Researcher: The target is a Bacteroidota protein containing a co-chaperone DjlA N-terminal domain. The site combines a largely acidic helical surface with neighbouring loops, and the design is a helical minibinder of 83 residues.

Target: MDIVTRKQLNILIQLAEADKHFSTLERERIFEIAKKRNFPLEAVKDLIKTPEPIGSFGALSNDQKFEYLYSCIDLMLIDEKIFDSEIIFCIDIAIKLGFKKNVVIFLKDEIHNYPMADLKRMVFERYT

Starting design: QSQAEARRERQLRRQIYQILQQILKVLQKNGLEGEDGFLEELRELRNEFREANENDDGEADLQALRRKVRALRARVEQRAAQQ

This is the structural model for those sequences.
């Protein structure tokens, strides 16, 4: 769904800019997500130039809610540096998606230790 | 999946991630990001690891990936030592 992907990319762009550094690795990951979703790359460039307000997520399925959260944590961890501003941003997103805020620390610590399907199961069992 | 199998796979994932981060640190510390395509290879292996986690790839696939990241680490460390 074009709007679902647009909202996801908008969130990821704003996360990447939360520390005033939009690294090459973060940029590449965002464009990879867009390519996989057949989302126009020029529209990604427009979102980077003019980010949109982050709205509500009430129309998202549970799978889509988890994908938004997972991609945020994956992006936050893509390089060696984790800033408090990124953690705070991810917590705000997690709460808006309907997860308990502690899910962010759990995923930060465990996202590379388990397959995505296991993490999704654990998150819905423990952090909703 | 058995408890022992799950533990081995978790350990493989930990090792793969740690090696990927080590490679990035060595490249940055030694100014090698533009050398021999190392950064592009690192990005490709990071993508392979992400896909392995998204697809729940099994132990054999994780072992193969671990071999690839270890090989890149060895090449990067050898190049860094030659400076």

How do they meet?

Modeller: The binder's first helix lays R10, R13 and Y17 against the target's H112–P115 loop, while its second helix supplies salt bridges. All structures and binding effects here come from computation, not measurement. Each mutant is compared with the template, the best design so far.

Researcher: After R13V/Q21H, does binding go down?

Modeller: Yes, it is predicted to fall sharply. In the first helix, R13 lies against target N113, Y114 and P115, while Q21 only grazes target I78 and E80. Valine may be too short to cover the loop, but the mutant has no reliable pose to check.

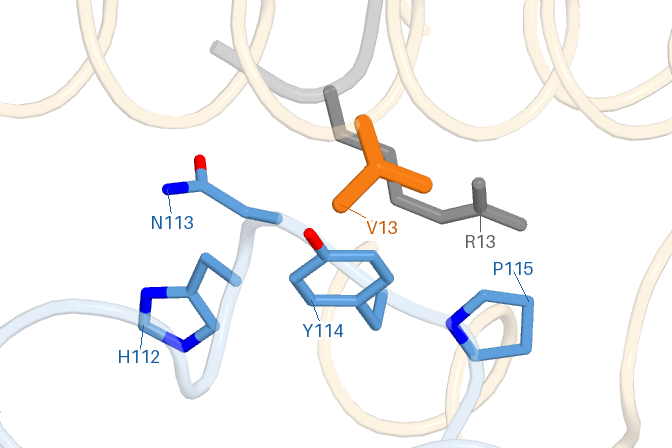
R13V beside target H112–P115, with the old side chain gray, the new one orange and target residues blue. Only one of the repeated predictions is pictured each time, with dashes for its possible hydrogen bonds; the text counts only contacts that most of the models share.

Researcher: After R13E/L24K/K25Q/R46K, does the binder bind more or less avidly?

Modeller: Much less avidly, the prediction suggests, with no dependable placement. L24 is peripheral, K25 rests on target E80, and second-helix R46 hydrogen-bonds to the backbone of target I78. Reversing the charge at 13 and removing it at 25 could suit this acidic surface poorly.

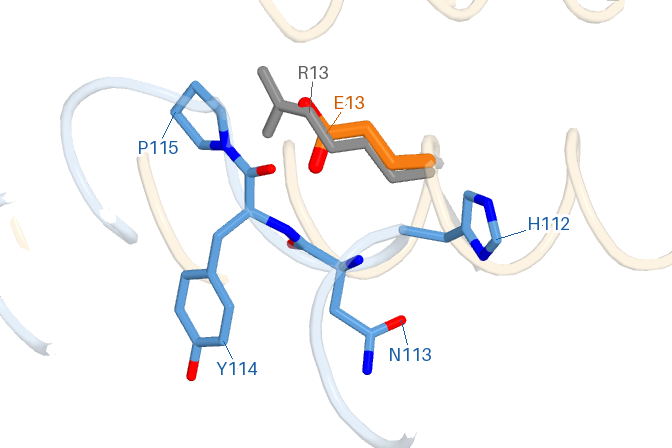
R13E laid onto the template's pose, near target H112–P115.

Researcher: Is R13H/N53D bad news for binding?

Modeller: Yes, predicted binding is weaker. H13 hydrogen-bonds to the backbone of target I111 and Y114. D53, in the second helix, bonds to target Y70 and still engages the M116 backbone. However, binder R10, F49 and D56 lose their contacts with target N113, H112 and P115, respectively. The new bonds apparently don't make up for that.

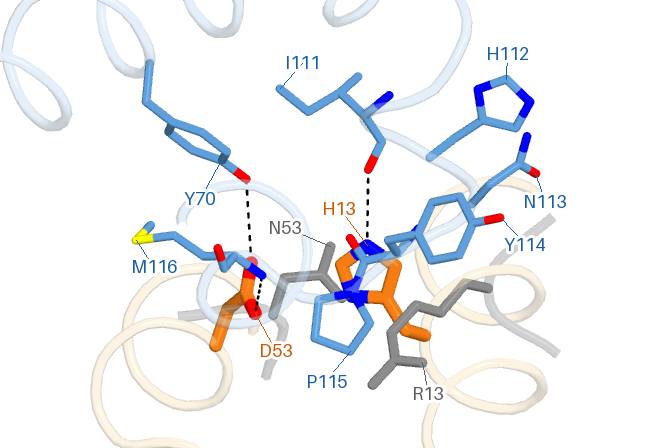
R13H/N53D with target Y70 and I111–M116.

Researcher: Does R10Q/Y17E/L24M/N53Q strengthen the hold on the target?

Modeller: No, the modelled hold is far weaker, and the pose becomes uncertain. In the template, R10 leans on target N113 and Y114, and Y17 on target H112. Trading that tyrosine ring for a carboxylate may be costly, though any of the substitutions could contribute.

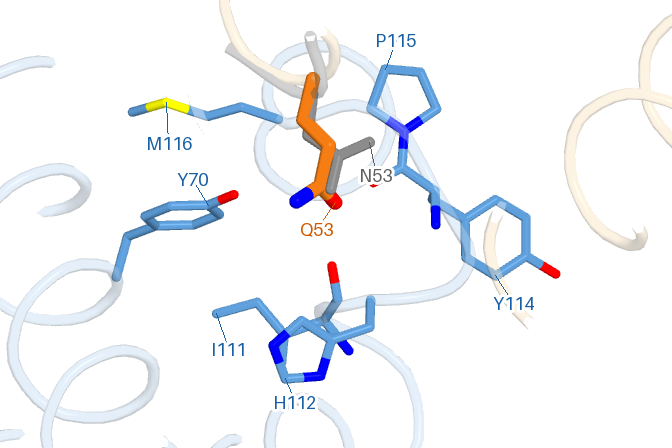
N53Q laid onto the template's pose, near target Y70, H112, Y114 and M116.

Researcher: Rate R10L/F49I as a modification to binding.

Modeller: Very harmful, by prediction. Both positions face the target loop, with second-helix F49 against H112. Leucine offers no side-chain hydrogen bonds at 10, and isoleucine branches close to the backbone, which may fit poorly at 49. Without a credible pose, these remain guesses.

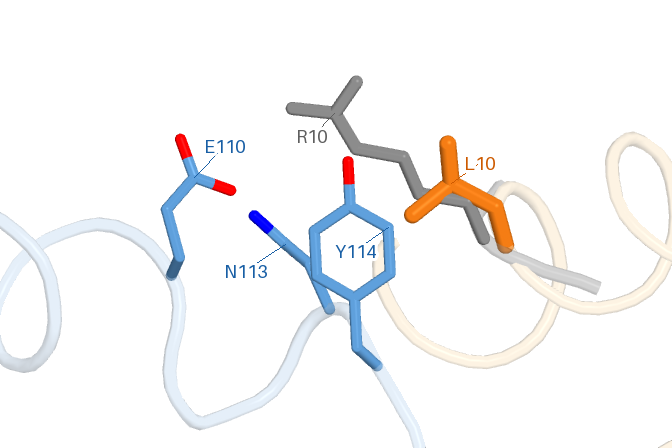
R10L near target E110, N113 and Y114.

Researcher: Should R43Y/R50P be considered a gain-of-binding mutant?

Modeller: No, it shows a large computed loss and no settled pose. Both second-helix arginines form salt bridges, R43 with target E28 and R50 with target D74. Neither replacement can do that, and proline probably disrupts the helix too.

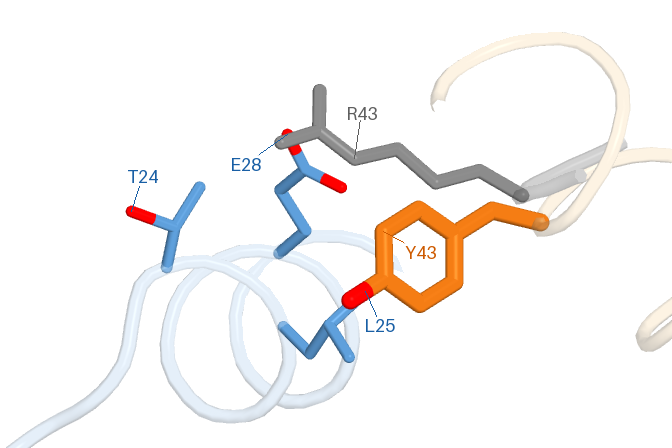
R43Y laid onto the template's pose, near target T24, L25 and E28.

Researcher: Does binding drop after Y17S/R50Q?

Modeller: Yes, steeply in the prediction, leaving no trustworthy pose. Serine removes the ring that meets target H112. Glutamine would relieve the like-charge contact between binder R50 and target R29, but it gives up the D74 salt bridge, which may matter more.

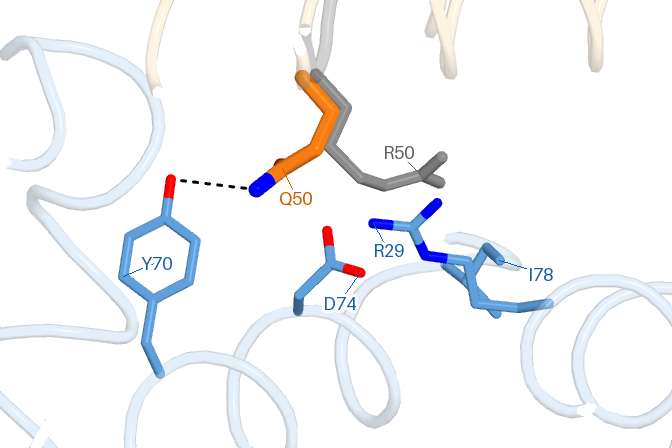
R50Q among target R29, Y70, D74 and I78.

Researcher: Is binding more or less avid with R13K/Y17L/R46K/D56N?

Modeller: Far less avid, as modelled, with no clear docking. These look mild, but lysine lacks arginine's flat tip and leucine lacks tyrosine's ring, so packing on the target loop may suffer. D56 sits in a binder loop against target P115; its effect can't be separated out.

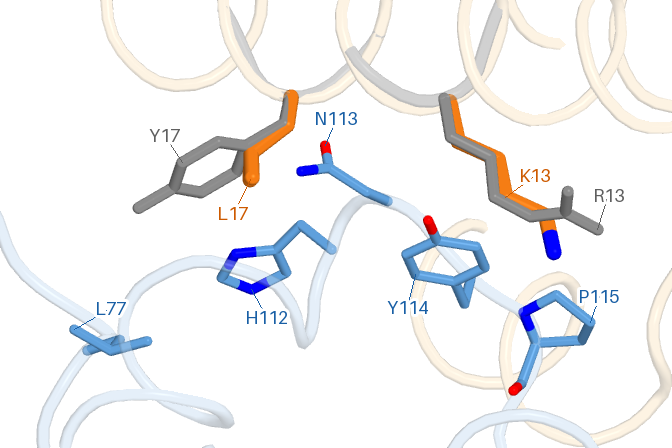
Y17L/R13K laid onto the template's pose, near target L77 and H112–P115.

Researcher: Does R10S/Y17D/F49S/R50H spell trouble for binding?

Modeller: Yes, serious trouble is predicted, and the placement is unreliable. Three large side chains facing the target loop become small and polar, and mostly neutral histidine is a poor partner for target D74. Probably too little of the interface survives.

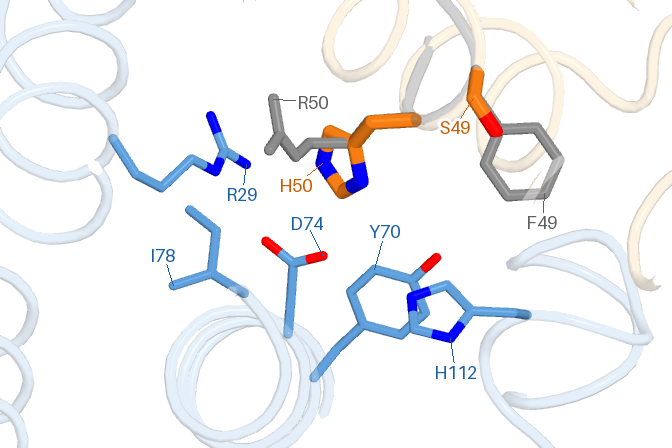
R50H/F49S laid onto the template's pose, near target R29, D74, I78 and H112.

Researcher: Does I23T strengthen binding?

Modeller: Yes, predicted binding improves, and this mutant becomes the template. Neither isoleucine nor threonine at this first-helix position touches the target consistently, and binder E51 actually loses its salt bridge to target K36. The contacts don't explain the gain.

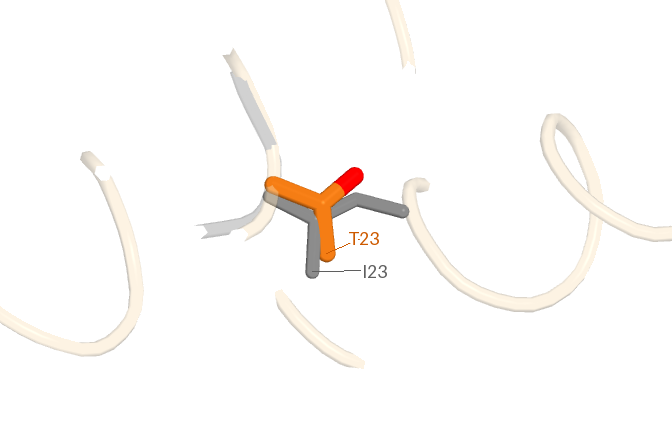
I23T, with no target residue close enough to draw.

Researcher: How would you rate R10L/Y17E/R43G/R46W?

Modeller: Most likely very harmful, since predicted binding collapses and no pose is convincing. The side chains meeting target N113, Y114, H112, E28 and I78 all change. Glycine removes a salt bridge and may loosen the second helix, while tryptophan could crowd the interface.

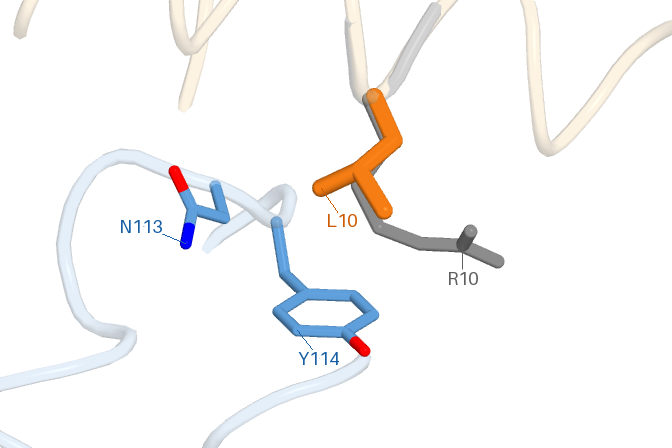
R10L laid onto the template's pose, near target N113 and Y114.

Researcher: Does Y17F/K25R count as a gain of binding?

Modeller: No, it loses binding in the prediction. F17 still meets target H112, but R25 doesn't keep lysine's contact with target E80. New contacts from binder R50 to target E32 and binder E54 to target M116 don't rescue it. The missing hydroxyl or the lost E80 contact could be responsible.

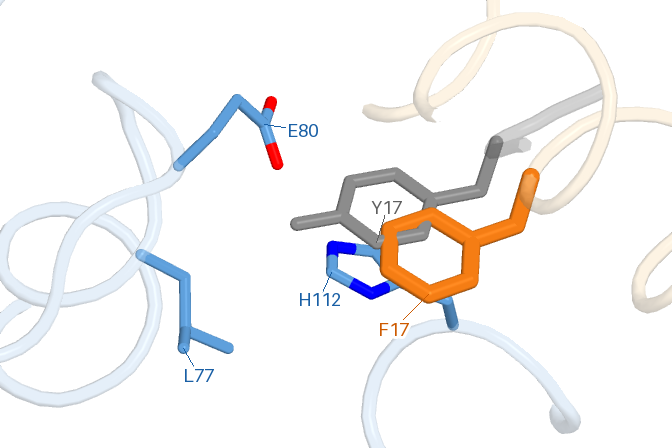
Y17F near target L77, E80 and H112.

Researcher: After R10Y/Q28K, does binding fall?

Modeller: No, it is predicted to rise, so both substitutions join I23T in the template. Y10 keeps arginine's packing on target N113 and Y114 and adds hydrogen bonds to E110 and N113. Further along the first helix, Q28 only brushed target E80, whereas K28 packs against it and forms a salt bridge with D79. Binder Q21 also bonds to the D79 backbone, and binder L39 reaches target L25. Either substitution, or both, could explain the gain.

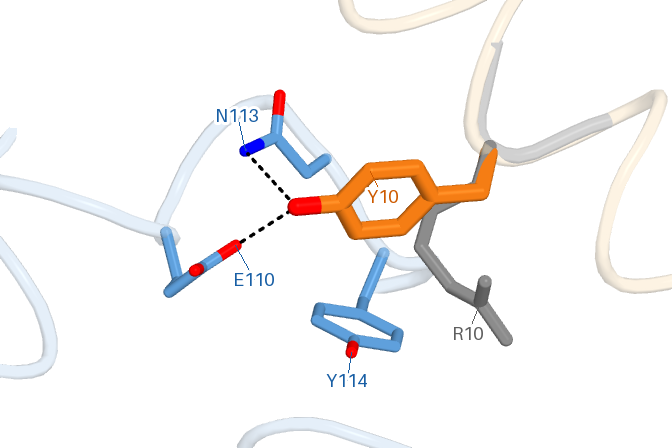
R10Y with target E110, N113 and Y114.

Researcher: With F49Y, is the binder more or less avid?

Modeller: Much less avid, it seems from the prediction, which no longer places it reliably. The only addition is a hydroxyl on the ring facing target H112. That suggests the spot has no room for extra length or a polar tip.

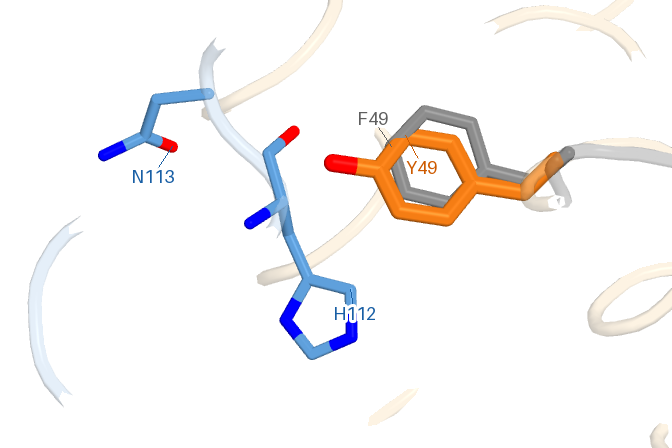
F49Y laid onto the template's pose, near target H112 and N113.

Researcher: Is R13K/R46M bad news?

Modeller: Yes, predicted binding falls a long way, with no firm pose. Lysine keeps the charge at 13 but may cover target N113–P115 less well. Methionine can't make R46's hydrogen bond to the backbone of target I78, though the pair doesn't show whether that matters.

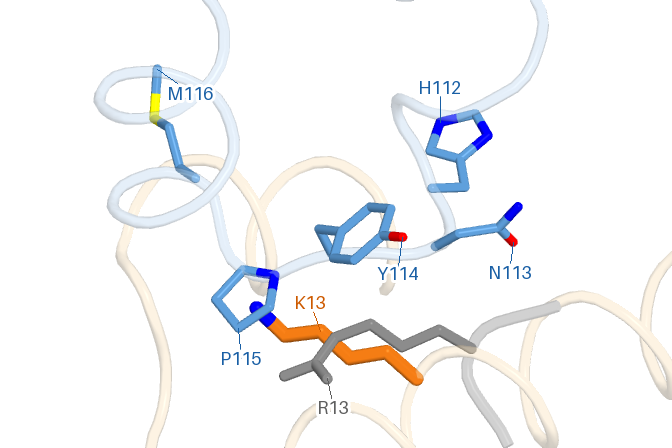
R13K beside target H112–M116.

Researcher: Does R46L/F49L/D56N/R67D strengthen the binder's hold?

Modeller: Yes, the computed hold is stronger, and all four enter the template. L46 gives up the I78 bond and joins L49 against target H112, so that bond is evidently dispensable here. N56 stays on target P115, and position 67, in the third helix, makes no steady contact either way.

Binder R14 now reaches target N113, and binder N53 bonds to the H112 backbone and packs on Y114. Meanwhile, binder Y10 and Q21 lose their hydrogen bonds to target N113 and D79. The leucines may let the loop settle closer, but no substitution is tested alone.

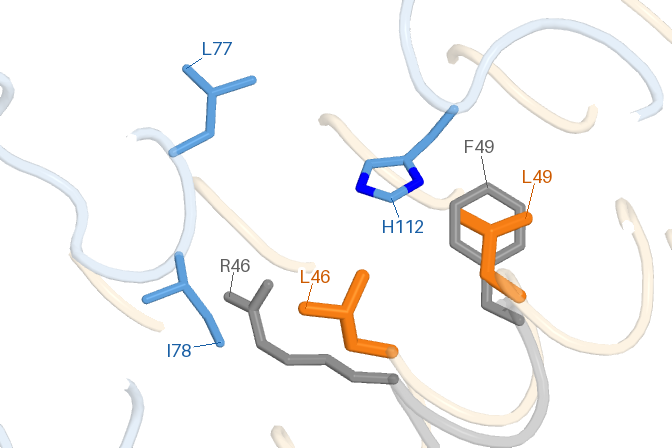
R46L/F49L with target L77, I78 and H112.

Researcher: Which design is best overall?

Modeller: That one, R10Y/I23T/Q28K/R46L/F49L/D56N/R67D. It is predicted to bind far better than the start, with a confidently modelled interface.

Final design: QSQAEARREYQLRRQIYQILQQTLKVLKKNGLEGEDGFLEELRELLNELREANENNDGEADLQALRDKVRALRARVEQRAAQQ

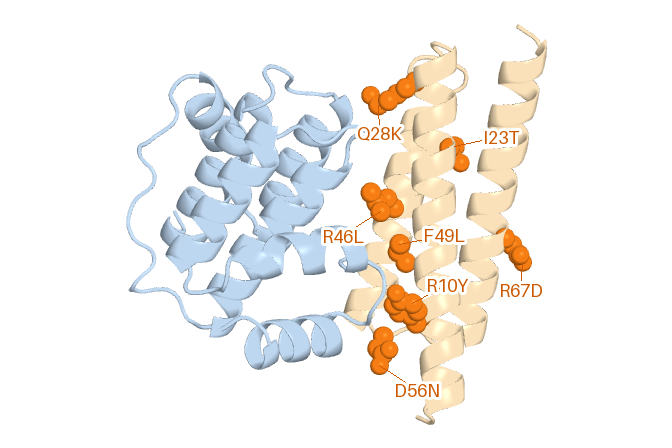
The whole final complex, with the target pale blue, the binder pale orange and side chains that differ from the start as orange spheres.

Researcher: What does this target want from a binder?

Modeller: The predictions favor close coverage of its H112–M116 loop. Binder Y17, L46 and L49 surround H112, R13 lies along N113–P115, and N53 bonds to the loop's backbone. At binder position 10, tyrosine supplies both a packing ring and a hydrogen bond to target E110.

They also favor positive side chains facing the target's acids: K25 at E80, K28 at D79, R43 at E28 and E32, and R50 at D74. Binder L24 and L39 add nonpolar packing on target L25.

The clearest thing to avoid is tyrosine at binder position 49. Every mutant replacing R13, Y17, R43, R50 or N53 also fares worse, though always with other substitutions present, so the predictions favor keeping those residues and avoiding small or acidic replacements at 13 and 17.